# Designing an antibody Fv against a YchJ family protein from Actinomycetes

Target: MAPTAERLMRSRFTAFARNDIDHLLRSWHPSTRPALLEPYAGLRWYRLDILRTERGGPFDRDGVVEFRAFHKGDRVGEQHEVSSFVREDGAWFYVAAF

Starting Fv, numbered sequentially along each chain: VH: EVKLVESGGGLVKPGGSLKLSCAASGFTLGLYAMSWIRQTPEKRLEWVATILSGGTTGYYPDSVKGRFTISKDNARNTLYLQMSSLRSGDTALYYCTRAEEELDGLVVWGQGTTVTVSS VL: DVLMTQTPLSLPVSLGDQASISCRSSQSLLYFSPNRYLEWYLQKPGQSPKLLIYKISNRFSGVPDRFSGSGSGTDFTLKISRVEAEDLGVYYCFQTATLPRTFGSGTKLEIK

All structures and binding outcomes here are computer predictions rather than measurements.

## Step 1

Heavy Thr56Trp/Tyr59Leu is predicted to bind more weakly than the starting Fv, which remains the incumbent. In CDR-H2, tryptophan replaces threonine's hydrogen bonds to target Glu54 with packing alone. Leucine keeps only Val82 of the tyrosine's three target partners, Glu66, Val82 and Phe98. Either loss could explain the result.

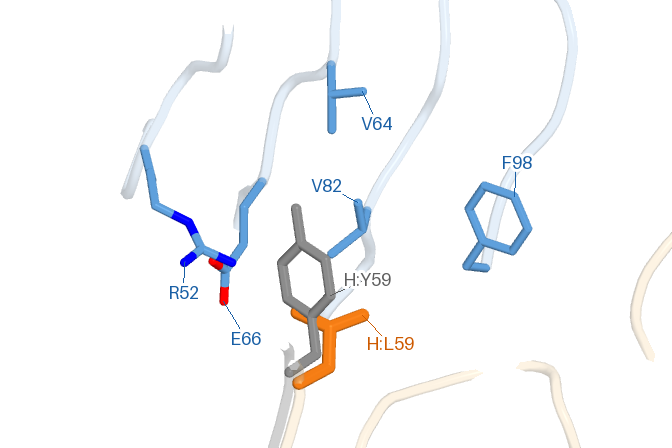
Heavy Tyr59Leu near target Glu66, Val82 and Phe98, with the old side chain gray, the new one orange and the target's residues blue. These views use one predicted model apiece and draw its polar contacts as dashes; the text counts only contacts that most of the models share.

## Step 2

Heavy Ala33Leu with light Ser33Asn is predicted to improve binding and becomes the incumbent. In CDR-H1, leucine reaches target Phe98, which alanine did not. In CDR-L1, asparagine exchanges a glancing contact with target Trp28 for a hydrogen bond to Tyr94 and packing against Ala97. Both longer side chains plausibly help by bridging gaps.

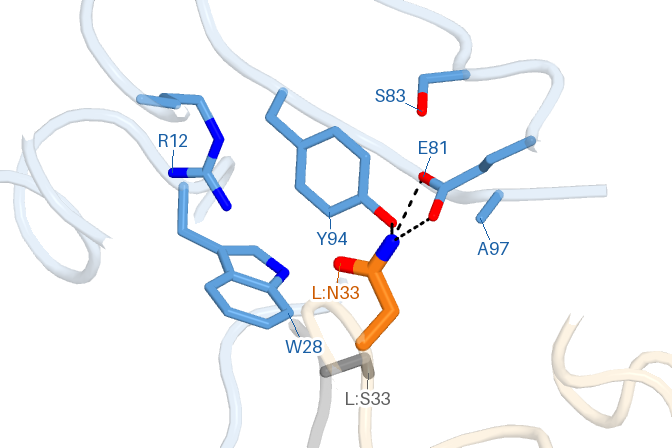
Light Ser33Asn near target Trp28, Tyr94 and Ala97.

## Step 3

Heavy Leu33Ile/Gly55Val with light Leu30Val leaves predicted binding about level, and the incumbent stays. Branched isoleucine loses target Phe98, while heavy Val55 packs against target Glu54 and Val64, and light Val30 against target Tyr40. Gains and losses may cancel.

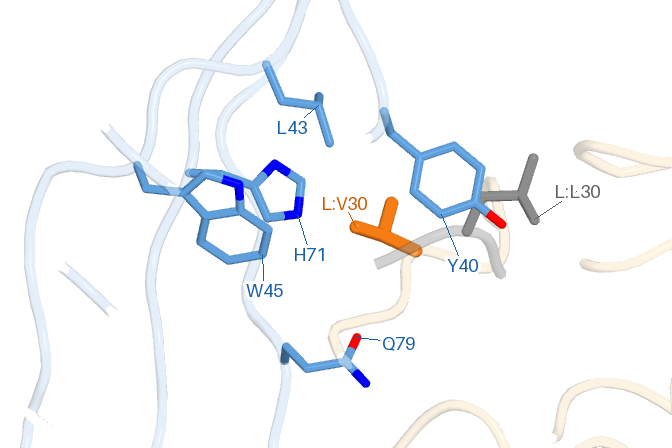
Light Leu30Val near target Tyr40 and Leu43.

## Step 4

Heavy Gly55Arg with light Leu99Arg is a far poorer predicted binder and is discarded. The arginines form salt bridges to target Asp62 and Glu66, respectively. However, light position 99, in CDR-L3, stops packing against target Phe98. New charge pairs may not repay the cost of putting a charge where leucine covered an aromatic ring.

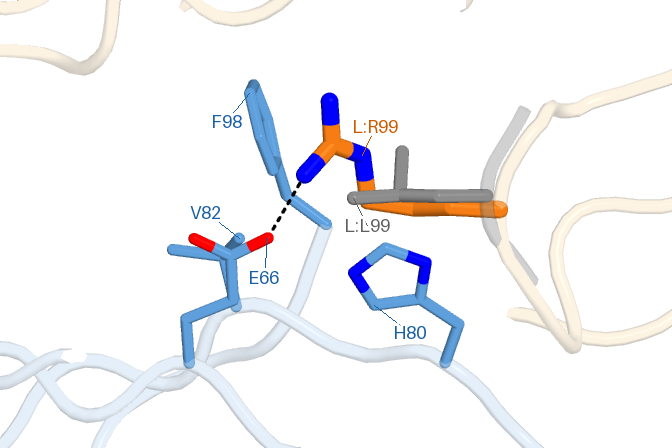
Light Leu99Arg near target Glu66, His80, Val82 and Phe98.

## Step 5

With heavy Gly58Ser and light Phe32Gly, predicted binding is much weaker, so the incumbent holds. Serine, like glycine, only grazes target Arg52. The likelier cause is removing the light-chain ring from a largely hydrophobic target pocket that includes Met9, Phe13, Phe16, Trp45 and Phe67.

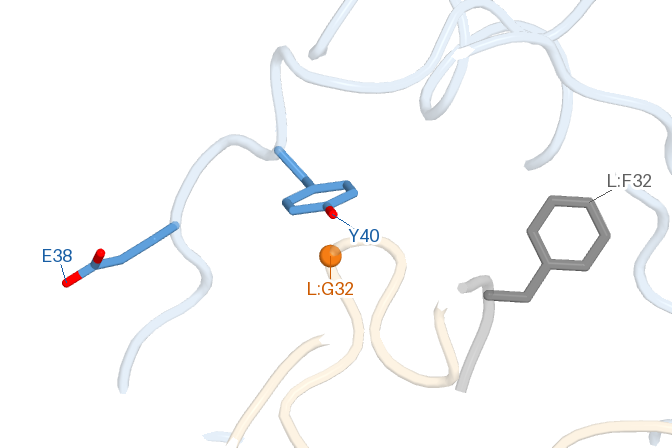
Light Phe32Gly near target Glu38 and Tyr40, with the old binder superimposed on the new pose.

## Step 6

Heavy Thr57Asn with light Tyr31Pro/Arg101Phe makes little difference to predicted binding and is not kept. Asparagine retains target Arg52 but loses the hydrogen bond to Glu54. Proline trades tyrosine's packing on target Tyr40, Leu43, Trp45 and His71 for a backbone hydrogen bond to Tyr40. Phenylalanine covers target Phe98 as arginine did, suggesting that charge is dispensable there.

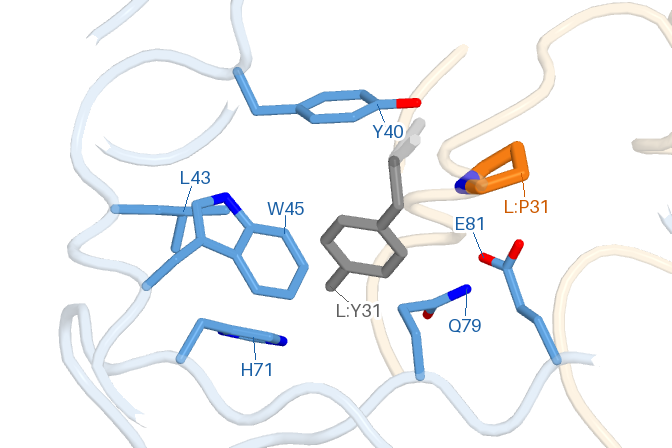
Light Tyr31Pro near target Tyr40, Leu43, Trp45 and His71.

## Step 7

Heavy Leu52Tyr with light Asn33Phe/Asn35Leu is expected to hurt binding badly and is rejected. In the incumbent, heavy Leu52 rests against target Val64 and Phe98, light Asn33 bonds to target Tyr94, and light Asn35 skims the surface. The bulkier side chains may not fit, but the variant's placement is too uncertain to establish a cause.

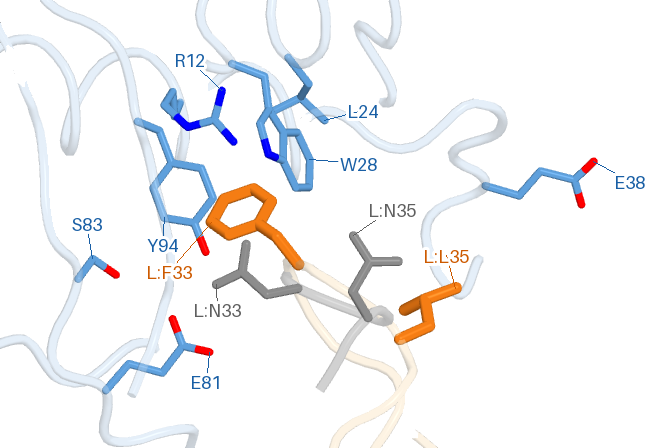
Light Asn33Phe/Asn35Leu near target Trp28 and Tyr94.

## Step 8

Heavy Thr50Leu/Tyr59Asn with light Arg36Phe is predicted to bind far more weakly and is dropped. All three positions lose target Phe98. Asparagine hydrogen-bonds to target Glu66 but gives up packing on Val82, and phenylalanine cannot replace arginine's hydrogen bond to the target Ala97 backbone. Stripping the contacts around Phe98 probably contributes.

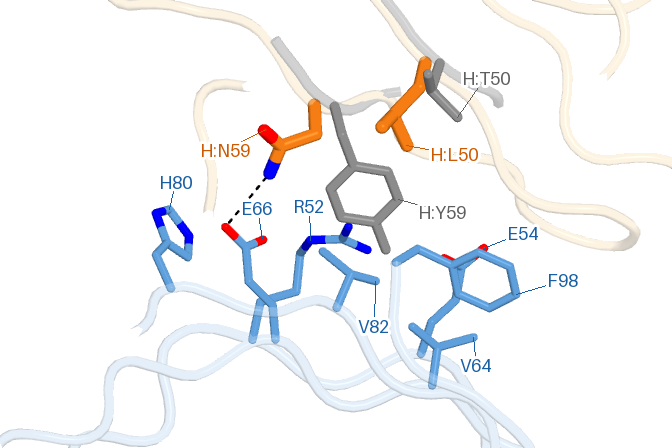
Heavy Thr50Leu/Tyr59Asn near target Glu66, Val82 and Phe98.

## Step 9

Heavy Gly54Arg/Thr57Asn with light Phe32Tyr is predicted to bind more tightly and takes over as the incumbent. Arginine adds a salt bridge to target Asp62 and a backbone hydrogen bond to Arg55, despite the latter's like charge. Asparagine preserves threonine's contacts with target Arg52 and Glu54. Tyrosine loses much of the pocket packing but keeps target Phe16 and hydrogen-bonds to Glu81. The new polar contacts may jointly explain the gain.

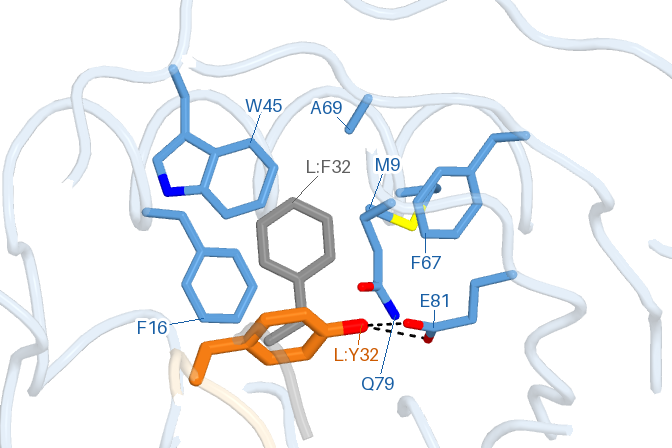
Light Phe32Tyr near target Phe16, Trp45 and Glu81.

## Step 10

Light Tyr32Arg/Arg101Val is predicted to impair binding, leaving the incumbent in place. Arginine still touches target Phe16, but loses the Glu81 bond and approaches the positive Arg12. Short valine scarcely reaches target Phe98. Repulsion and lost packing are both plausible causes.

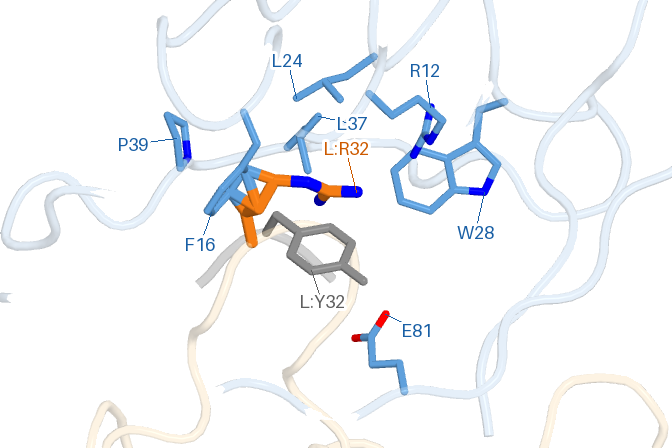
Light Tyr32Arg near target Arg12, Phe16 and Glu81.

## Step 11

Heavy Arg54Asn/Asn57Thr with light Tyr32Phe is a poorer predicted binder and is set aside. The salt bridge to target Asp62 becomes a neutral hydrogen bond, and threonine loses target Arg52. Phenylalanine regains target Trp45 and Gln79 but has no hydroxyl for Glu81. This near reversal of step 9 supports that combination without isolating any substitution.

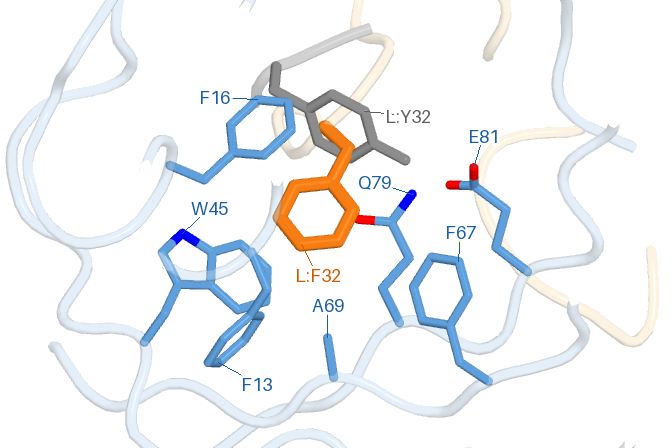
Light Tyr32Phe near target Phe16, Trp45, Gln79 and Glu81.

## Step 12

Predicted binding is far weaker with heavy Gly58Arg and light Thr98Asn, and neither is retained. Arginine keeps the backbone bond to target Arg52, while asparagine keeps target Gln79 and His80 and adds a bond to the Glu78 backbone. These contacts do not explain the drop, although heavy Arg54, heavy Asn57 and light Tyr32 each lose an interaction.

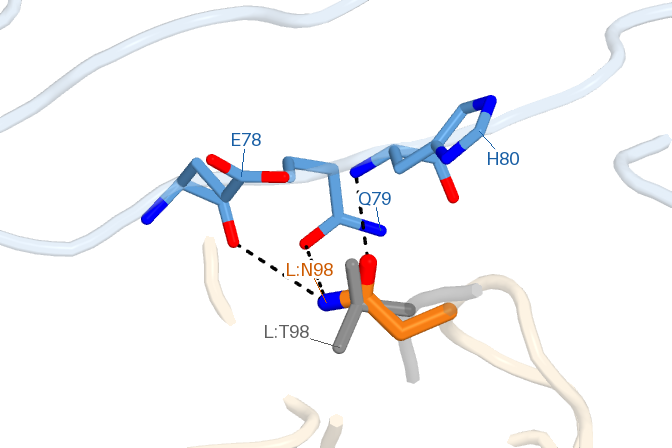
Light Thr98Asn near target Glu78, Gln79 and His80.

## Step 13

Light Arg36Lys/Ala97Glu is predicted to bind about as well as the incumbent, which stays. Lysine still packs on target Ala97 but loses arginine's links to Glu81 and Phe98. Glutamate keeps the backbone bond to target Gln79 and adds packing there. Light Tyr32 also releases target Glu81, suggesting that this acid is an optional partner.

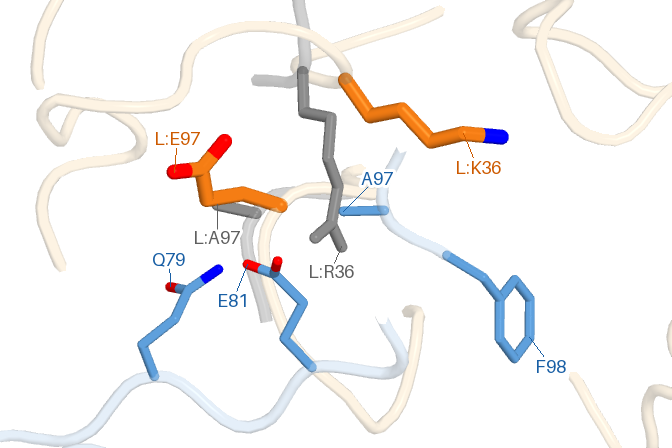
Light Arg36Lys/Ala97Glu near target Gln79, Glu81, Ala97 and Phe98.

## Step 14

Heavy Tyr59Leu with light Pro34Glu/Ala97Pro is predicted to impair binding severely and is rejected. Leucine again loses target Glu66, and glutamate abandons proline's nonpolar contacts with target Pro34 and Leu37. Light Pro97 finds new packing but loses the backbone bond to target Gln79, perhaps because proline has no amide hydrogen. The Fv shifts, and heavy Trp47 and Thr50 leave target Phe98.

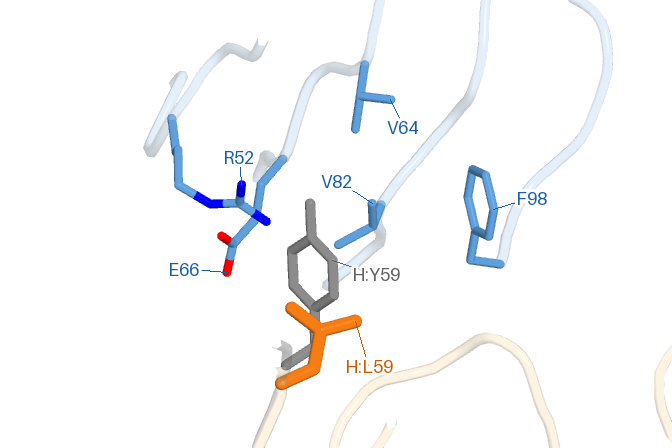
Heavy Tyr59Leu near target Glu66 and Val82.

## Step 15

Light Leu30Tyr/Tyr32Trp leaves predicted binding essentially unchanged, so the incumbent continues. Tyrosine packs against target Tyr40 as leucine did. Tryptophan keeps target Phe16 and exchanges the Glu81 bond for packing on Trp45, suggesting that another large aromatic can serve here.

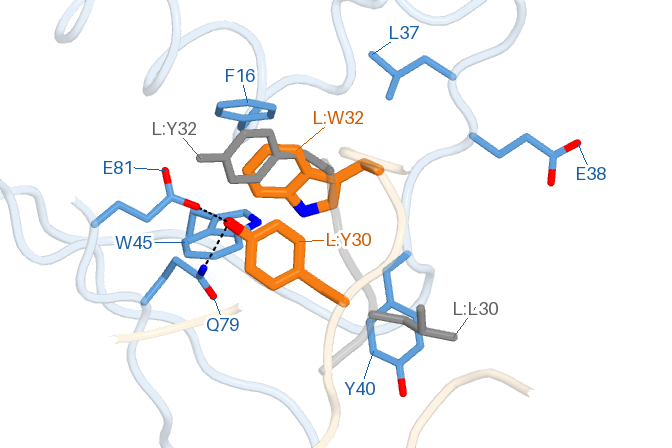
Light Leu30Tyr/Tyr32Trp near target Phe16, Tyr40, Trp45 and Glu81.

## Step 16

Heavy Leu33Gln/Gly55Asp/Tyr59Gly is expected to hurt binding and is not adopted. Glutamine still reaches target Phe98, but aspartate finds no stable partner near the acidic target Glu54. Glycine forfeits target Glu66 and Val82. Every replacement of heavy Tyr59 so far accompanies weaker predicted binding, which suggests that its ring matters.

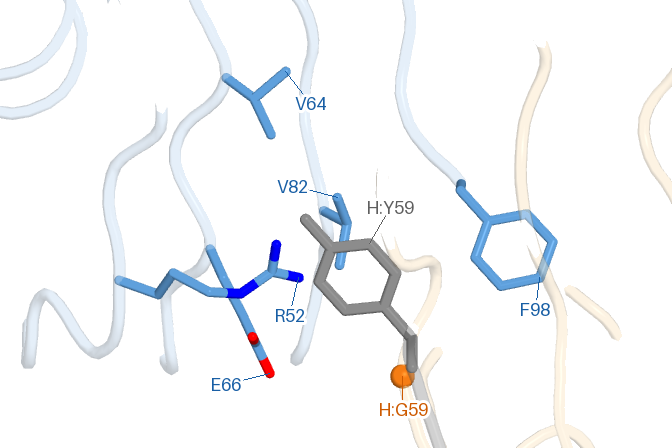
Heavy Tyr59Gly near target Glu66 and Val82.

## Step 17

Heavy Arg54Glu with light Arg36Phe/Arg101Ile is a much poorer predicted binder and is discarded. Glutamate keeps the backbone bond to target Arg55 but cannot form a salt bridge with Asp62. Isoleucine still touches target Phe98, while phenylalanine again makes no lasting contact. With Arg36Lys tolerated earlier, light position 36 may prefer a flexible, basic side chain.

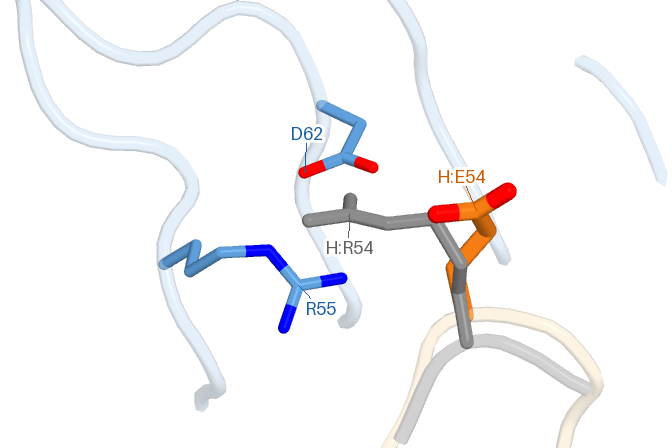
Heavy Arg54Glu near target Arg55 and Asp62.

## Step 18

With heavy Gly55Tyr/Asp104His, predicted binding is stronger, and the pair is carried forward. Where glycine made only glancing contact, tyrosine lies across target Glu54, Arg55, Gly63 and Val64 and hydrogen-bonds to the Gly63 backbone. In CDR-H3, histidine replaces an unengaged aspartate, packing on target Phe98 and bonding to the Ala97 backbone. Both rings combine packing with a hydrogen bond, apparently outweighing heavy Arg54's lost salt bridge.

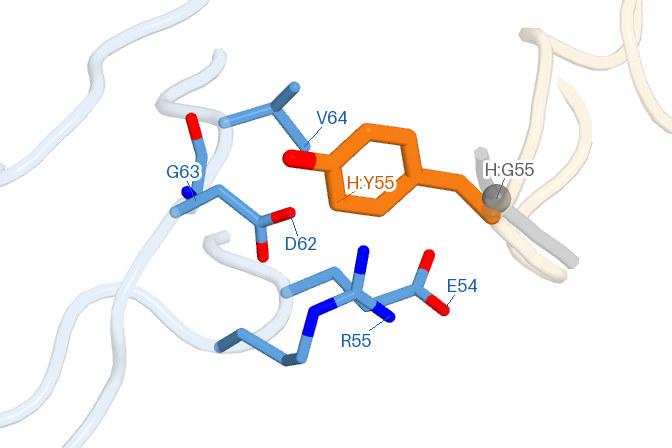
Heavy Gly55Tyr near target Glu54, Arg55, Gly63 and Val64.

## What this target wants from a binder

The best design carries heavy Ala33Leu/Gly54Arg/Gly55Tyr/Thr57Asn/Asp104His and light Phe32Tyr/Ser33Asn. It is predicted to bind far more tightly than the starting Fv, with a confidently modelled interface.

Final Fv: VH: EVKLVESGGGLVKPGGSLKLSCAASGFTLGLYLMSWIRQTPEKRLEWVATILSRYTNGYYPDSVKGRFTISKDNARNTLYLQMSSLRSGDTALYYCTRAEEELHGLVVWGQGTTVTVSS VL: DVLMTQTPLSLPVSLGDQASISCRSSQSLLYYNPNRYLEWYLQKPGQSPKLLIYKISNRFSGVPDRFSGSGSGTDFTLKISRVEAEDLGVYYCFQTATLPRTFGSGTKLEIK

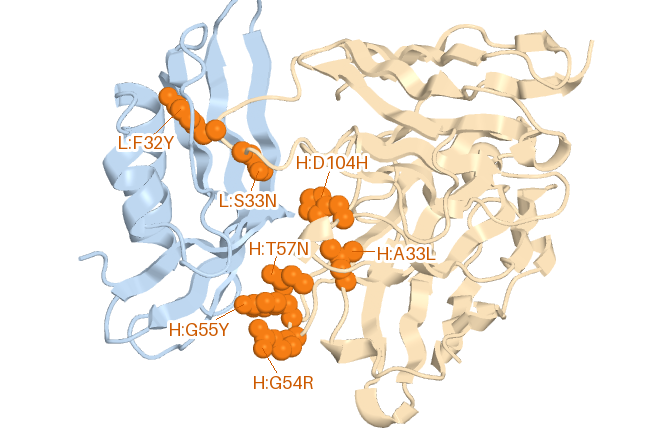
The final complex, with the target pale blue, the binder pale orange and side chains that differ from the start as orange spheres.

The predictions favor surrounding target Phe98 with side chains that pack against its ring: heavy Leu33, Trp47, Thr50, Leu52 and His104, and light Leu99 and Arg101. Along target Arg52 to Arg55, they favor hydrogen bonds from heavy positions 54 to 58, many through the backbone. Tyrosines at heavy 55 and 59 cover target Val64 and Val82, respectively. Light positions 97 to 99 supply further hydrogen bonds to target Gln79 and His80.

They also favor a large aromatic at light 32, where the final tyrosine packs against target Phe16, Ile21, Leu24, Leu37 and Pro39 and bonds to Asn19. Light Pro34 offers a nonpolar neighbor to target Trp28 and Pro34.

The predictions argue against shrinking heavy Tyr59, replacing heavy Gly58, charging heavy 55 or light 99, and placing glycine or arginine at light 32 or phenylalanine at light 36. Because substitutions always come in groups, these preferences remain inferences.